# A minibinder for a TfoX N-terminal domain, mutation by mutation

A phenylalanine in a loop of the target lay against two helices of the starting design, surrounded by binder side chains. The target was a TfoX N-terminal domain-containing protein from unclassified Chloroflexota, and the design was an 87-residue minibinder.

Target sequence: MPYNLNLAQRIREILGVRSGLIEKKMFGGVGFLINGNMSCGVLGNDLIVRVGPDRNVSALSQAFAMPFLAPGGKPMAGWVLVALEGLQNDQDLQRWVEQGNEYAQSLPEKK

Starting binder: DFDEIEKLLKEVFKDPDPFPVMWIYYVLREAVEAAEKMSEETADKQYRILYRKFSKYLKENGLDNKKVKKILEKLYKIMKKIVKKKQ

Modelled complex:
């Protein structure tokens, strides 16, 4: 299950060195966690971002943003997939990545 | 179909956070549904790759390999049913 290594490297450059940041190998991708909470990751060629329930509707209104679907096609509230076509501009990627980082930082630390 | 796979994944991970299970479920579902566009021979090759990579992933995370085999056997049956239906 390959995933876009260049996209992952671009995310690393945005996140840099931060307190509580862990990069974790995922099945079919890579996750970036802040204090044990998923912030964002690479799933195939797509960015997955934890924007949180309050930002869910506004995030899904953005071009190339798609819901992350649970079994039965039910969206997981607060999680968004962004197609690579929406990430060509580094500033667009940075806005998504920082949104996920902000939400993850707002959560209680997980072990 | 996939309901039972989700149940088995939840038993493997034993994590109150649903996200790790949903990530893996998504990847497994996408891999199986891609078989719709494959020959039977290509689908069998992709299943063997999926089996190897998923088993390796769970072993590296210290998870129960016995339930992994059960999950993969169910995925294989779904995939073969999909391939045969299009013929």
């Amino acid at each position: 299950m390959p995933y876009n290594l260049n996209l992952a490297q671009r995310i690393r450059e945005i996140l840099g060195v931060r307190s509580g940041l862990i990069e974790k190998k995922m099945f079919g991708g890579v996750g970036f966690l802040i204090n044990g909470n998923m912030s964002c990751g690479v799933l195939g060629n797509d960015l997955i971002v934890r924007v949180g329930p309050d930002r869910n509707v506004s995030a899904l209104s953005q071009a190339f943003a798609m819901p992350f679907l649970a079994p039965g096609g039910k969206p997981m509230a607060g999680w968004v997939l962004v197609a690579l076509e929406g990430l060509q501009n580094d500033q667009d990627l940075q806005r998504w990545v920082e949104q996920g980082n902000e939400y993850a930082q707002s959560l209680p630390e997980k072990k | 179909d996939f309901d039972e796979i989700e149940k088995l994944l939840k038993e493997v991970f034993k994590d109150p956070d649903p996200f790790p299970v949903m990530w893996i479920y998504y990847v497994l579902r996408e891999a199986v549904e891609a078989a719709e566009k494959m020959s039977e021979e290509t689908a069998d090759k992709q299943y063997r790759i999926l089996y190897r990579k998923f088993s390796k992933y769970l072993k590296e995370n210290g998870l129960d390999n016995k339930k992994v085999k059960k999950i993969l056997e169910k995925l294989y049956k779904i995939m073969k049913k999909i391939v045969k239906k299009k013929q």

All structures and binding effects here were model predictions, and experiments might disagree.

That phenylalanine was target F27, met by binder helices 2 and 3. Helix 2 also laid W23 across the target's strands and reached the loop around target P71. Each variant was built on the template, meaning the best design so far, and compared with it.

## L28Q and K53R

Binder L28 in helix 2 rested on target F27, while K53 in helix 3 grazed target M1 and F27. Following L28Q and K53R, predicted affinity decreased sharply. No reliable pose emerged to explain why, although putting a polar glutamine beside an aromatic ring may have contributed.

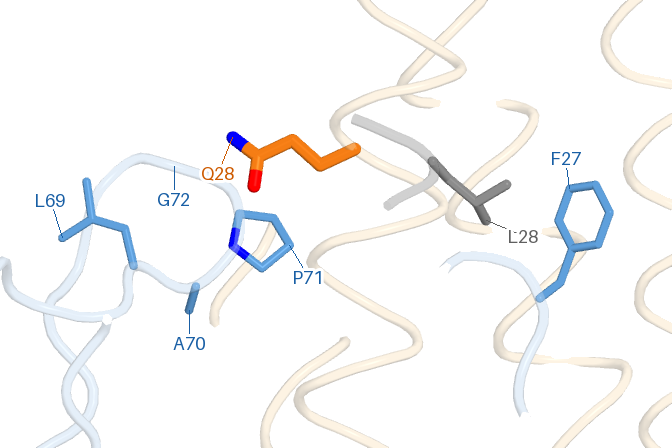
L28Q near target F27 and P71, with the old side chain gray, the new one orange and target residues blue. Throughout, dashed lines are the polar contacts of just the one model drawn; the text counts only contacts that most of the models share.

## F54V and Y57R

In binder helix 3, F54 and Y57 both touched target F27, and Y57 also met target M26. Together, F54V and Y57R were predicted to leave a far poorer binder. The pose was again uncertain, but removing both rings plausibly dismantled one wall around F27.

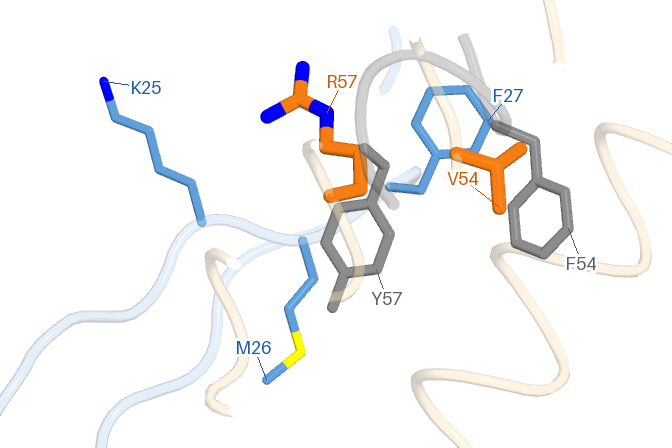
F54V and Y57R beside target K25, M26 and F27.

## Y25I

Binder Y25 in helix 2 leaned on target P71. The model counted Y25I as an upgrade, and it entered the template. Isoleucine kept the proline contact, and binder D15 gained a salt bridge to target K110. A compact aliphatic side chain may have fitted the proline more comfortably.

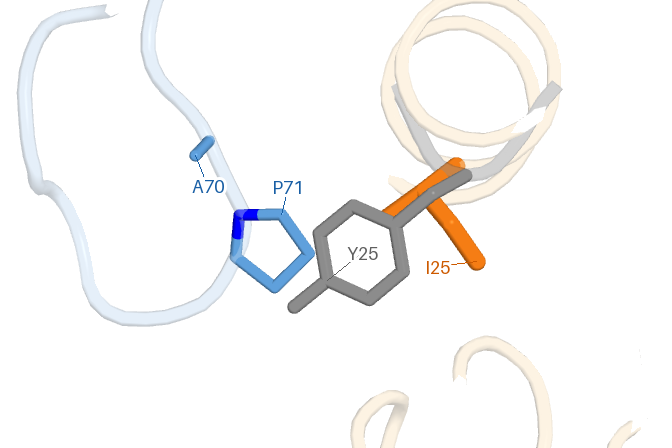
Y25I beside target A70 and P71.

## P18D and E30K

Neither binder P18, in a loop, nor E30, in helix 2, touched the target consistently. Given P18D and E30K, predicted binding rose, and both were kept. The new residues made no lasting contact either, while binder F19 traded target I48 and F68 for M26. These contacts did not explain the gain.

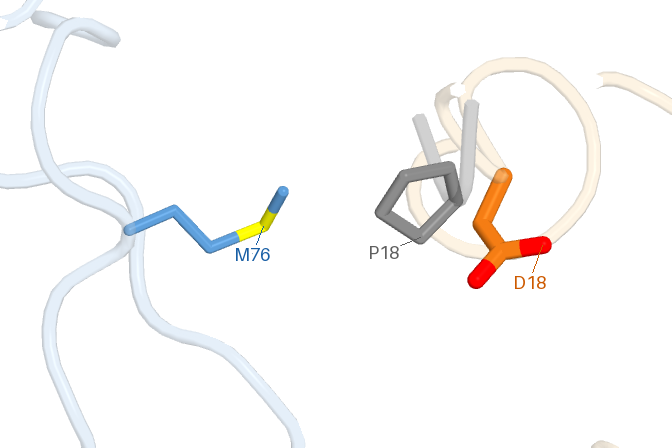
P18D shown with target M76.

## Y26R and V27E

In binder helix 2, Y26 covered target L43, F68 and L81, and V27 touched target F27. By the model's reckoning, the Y26R and V27E variant bound more weakly than the template. Arginine retained only F68, and glutamate lay against target M1, F27 and L43. Charged groups probably suited this greasy surface poorly, since burying them means stripping away water.

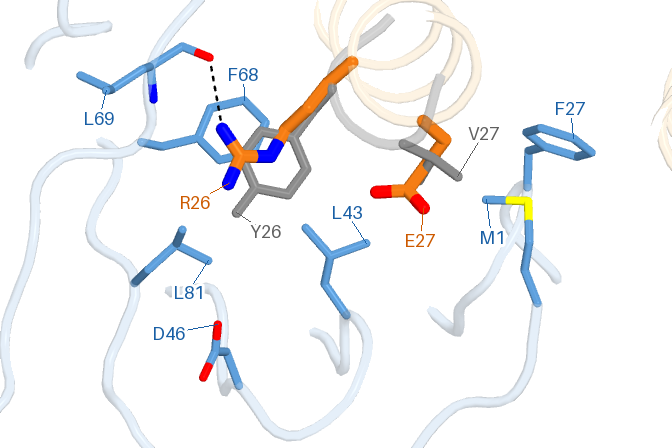
Y26R and V27E among target F27, L43, F68 and L81.

## M22N and N61E

Binder M22 in helix 2 contacted target A70, P71 and M76, whereas N61 in helix 3 had no regular partner. After M22N and N61E, computed affinity increased, and both joined the template. Asparagine kept P71 and M76, and glutamate brushed target K25. Either a better fit at the loop or attraction to the lysine could have helped.

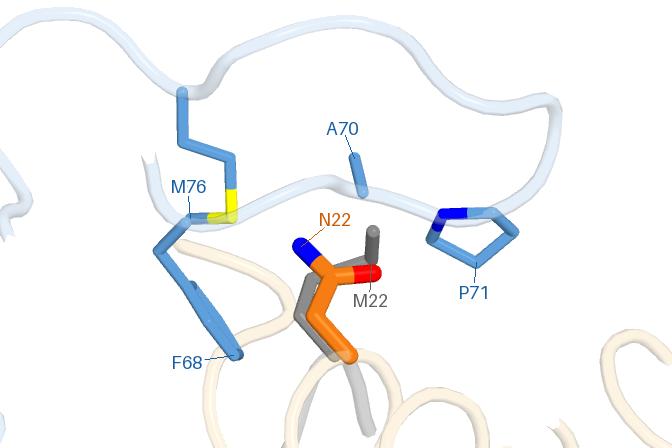
M22N beside target A70, P71 and M76.

## L50F

Binder L50 in helix 3 sat against target M1 and F27. L50F was predicted to make a poorer binder. Phenylalanine reached the same partners, which suggested that its larger, stiffer shape fitted less well.

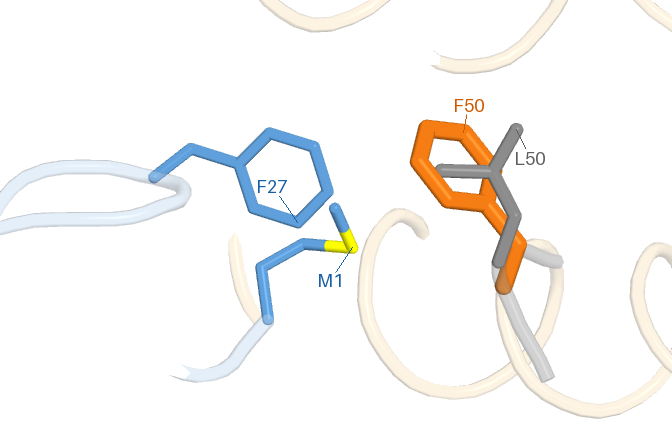
L50F beside target M1 and F27.

## V27N and R29Y

Binder V27 touched target F27, and R29, also in helix 2, skimmed target L69 and A70. V27N with R29Y amounted to a large predicted downgrade. Asparagine stayed against F27 and hydrogen-bonded to its backbone, but tyrosine found no steady partner, and binder E6 and N22 lost target P71. The new bond apparently could not offset the other changes.

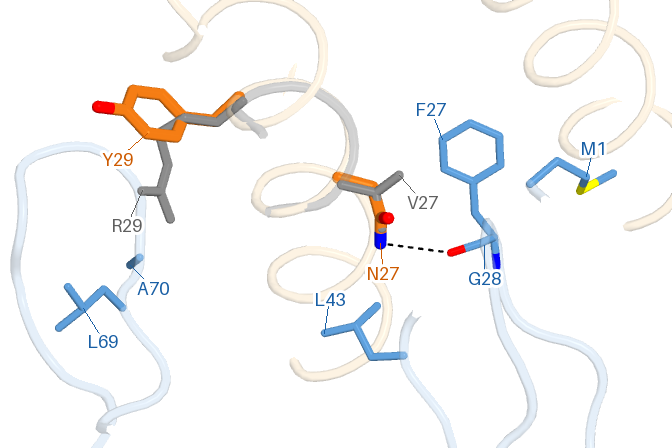
V27N and R29Y near target F27, L69 and A70.

## F54M

Binder F54 pressed its ring against target F27. With F54M alone, modelled binding dropped. Methionine still reached F27, so a flexible hydrophobic chain seemed an incomplete substitute for a flat aromatic ring.

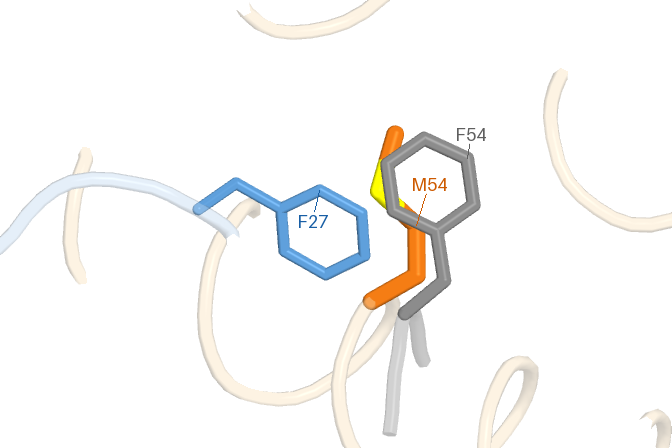
F54M beside target F27.

## I25F and R29L

Binder I25 rested on target P71, and R29 lightly touched target L69 and A70. The model judged the I25F and R29L variant much weaker than the template. Phenylalanine kept P71, while leucine made no stable contact. A ring at position 25 had already fared worse than isoleucine, but both variants lacking R29 also fell steeply, so either mutation could have been responsible.

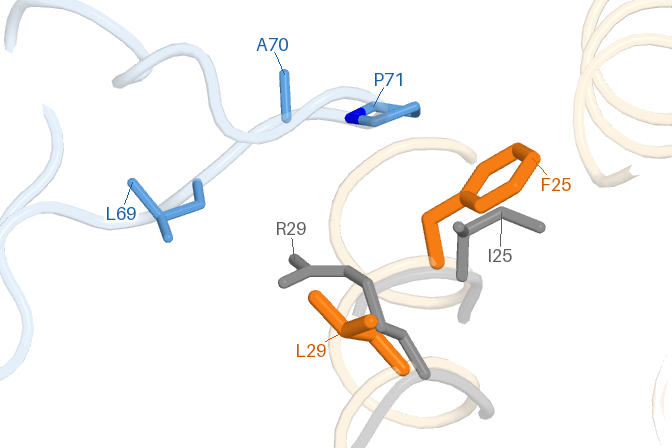
I25F and R29L near target L69, A70 and P71.

## P16Y and D17R

In the binder loop, P16 grazed target K110, and D17 formed salt bridges with target R50 and K110. Following P16Y and D17R, expected affinity decreased greatly. Neither new residue held on to the target, and binder D15 lost its bridge to K110 too. Reversing a charge beside basic residues was the likeliest cause, though losing proline's rigidity may have mattered.

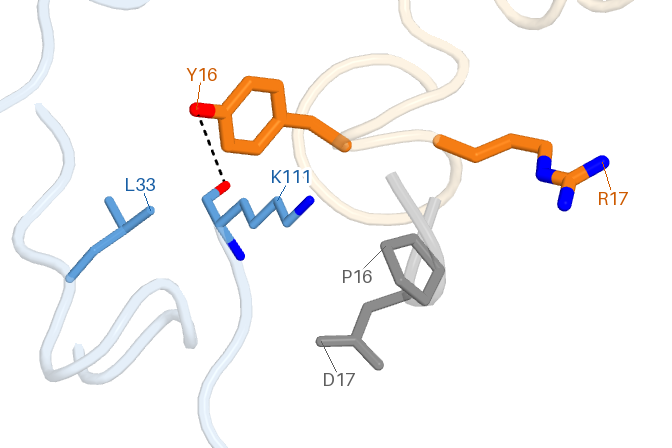
P16Y and D17R with target L33 and K111, the old binder overlaid on the new pose.

## Y57N and E60A

In binder helix 3, Y57 lay on target M26 and F27, and E60 paired with target K25. Y57N and E60A were predicted to leave a much poorer binder. Asparagine kept only F27, and alanine lost the salt bridge. Binder W23, I24 and L58 gained packing against F27 as L50 lost it, a rearrangement that seemingly could not replace the missing ring and charge.

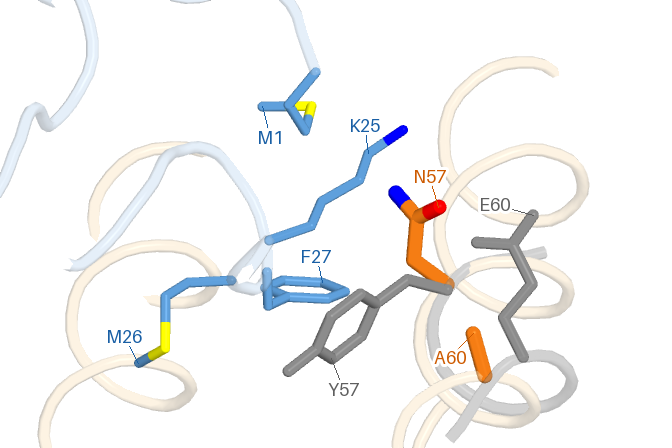
Y57N and E60A near target K25, M26 and F27.

## F19Y and F54M

Binder F19 in helix 2 touched target M26, M38 and W79, and F54 met target F27. F19Y with F54M was a predicted downgrade. Both positions kept their partners, while binder K56 came close to the like-charged target K25. Since F54M had been unfavorable alone, the tyrosine's effect remained unclear.

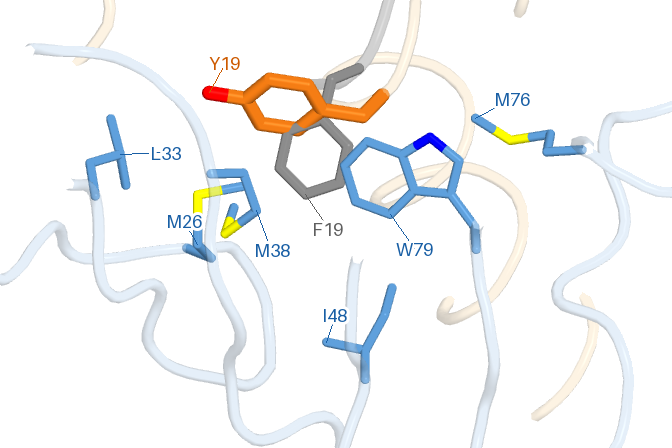
F19Y among target M26, M38 and W79.

## P16E and V27A

Binder P16 had a glancing contact with target K110, and V27 sat on target F27. Given P16E and V27A, computed binding fell. Glutamate had no lasting partner, while alanine touched target F27 and L43. Several contacts appeared elsewhere, so the loss had no obvious explanation, though alanine may have filled the space less well.

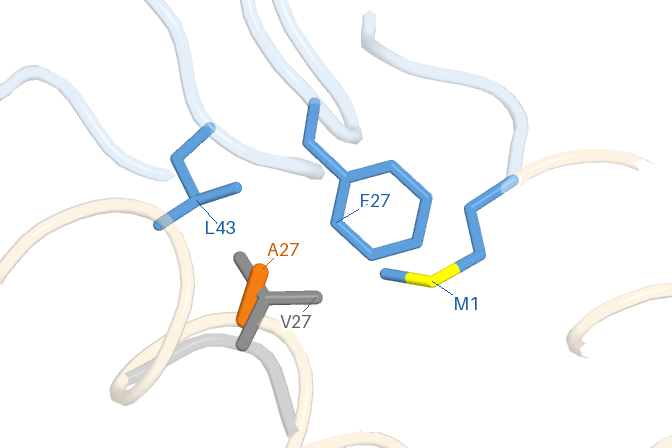
V27A near target M1, F27 and L43.

## F19L and K53E

Binder F19 contacted target M26, M38 and W79, while K53 only brushed target M1 and F27. By the model's reckoning, the F19L and K53E variant was stronger, and it became the template. Leucine kept M38 and W79, and glutamate settled against M1, hydrogen-bonding to its backbone. Binder I24 regained target F27, although binder D17 lost its bridge to target K110. The hold on M1 may have helped, but neither mutation was tested alone.

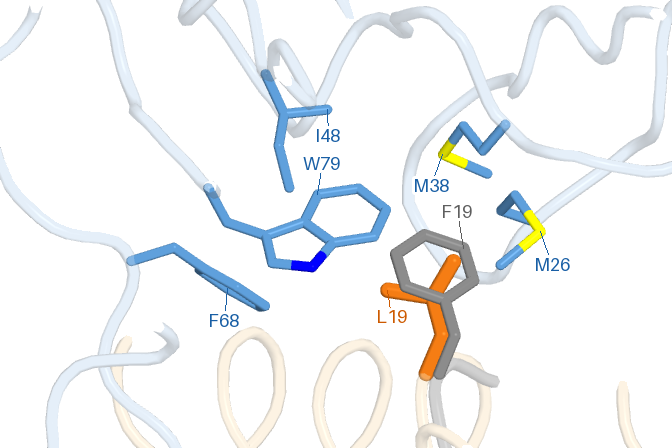
F19L among target M26, M38 and W79.

## F2Y and N22I

Binder F2 in helix 1 had no consistent contact, and N22 lay against target A70, P71 and M76. After F2Y and N22I, predicted affinity decreased steeply. The pose shifted, with tyrosine meeting target P71 and G72 and isoleucine meeting target F68 and W79. Binder L19 lost target W79, and binder W23 lost target G29 and M38, so the new contacts probably came at the expense of central packing.

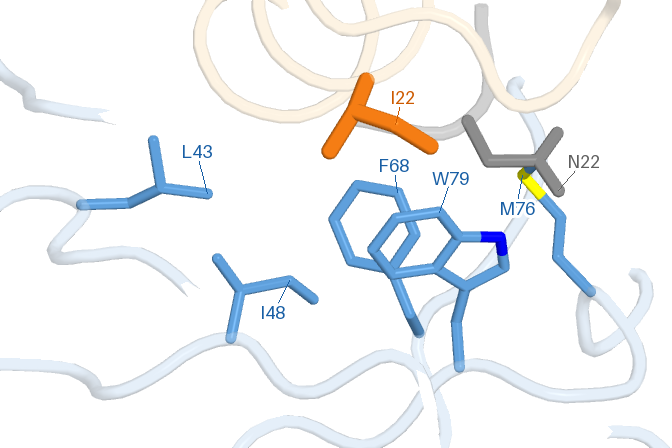
N22I near target F68, M76 and W79, the old binder overlaid on the new pose.

## The final design

The best design was the F19L and K53E variant, which also carried Y25I, P18D, E30K, M22N and N61E. It was predicted to bind far better than the starting design, with a confidently modelled interface.

Final binder: DFDEIEKLLKEVFKDPDDLPVNWIIYVLRKAVEAAEKMSEETADKQYRILYREFSKYLKEEGLDNKKVKKILEKLYKIMKKIVKKKQ

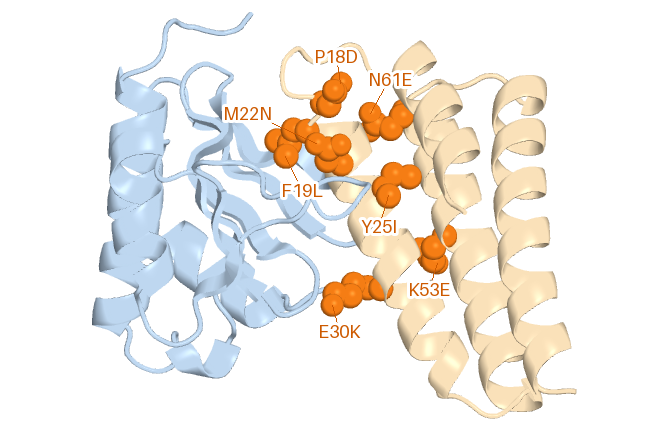
The final complex, with the target pale blue, the binder pale orange and side chains that differ from the start as orange spheres.

## What this target wants

The predictions favored a hydrophobic enclosure for target F27, built from binder I24, V27, L50, F54 and Y57. Shape mattered within it: single mutations favored phenylalanine over methionine at 54, but leucine over phenylalanine at 50. Binder W23, never mutated, and Y26 supplied broad aromatic contact with the target's strands. Isoleucine at binder position 25 suited target P71, while the smaller L19 and N22 each arrived in a favorable pair.

Around that core, the predictions favored acidic binder residues: D15 facing target K110, D17 facing R50, E60 facing K25, and E53 at the backbone of M1.

The changes to avoid, mostly inferred from paired mutations, were polar or charged residues in the hydrophobic core, loss of the helix 3 rings, a positive charge at binder position 17, and replacement of binder R29. Extra contacts were no guarantee of stronger predicted binding, particularly when they came with a shift in pose.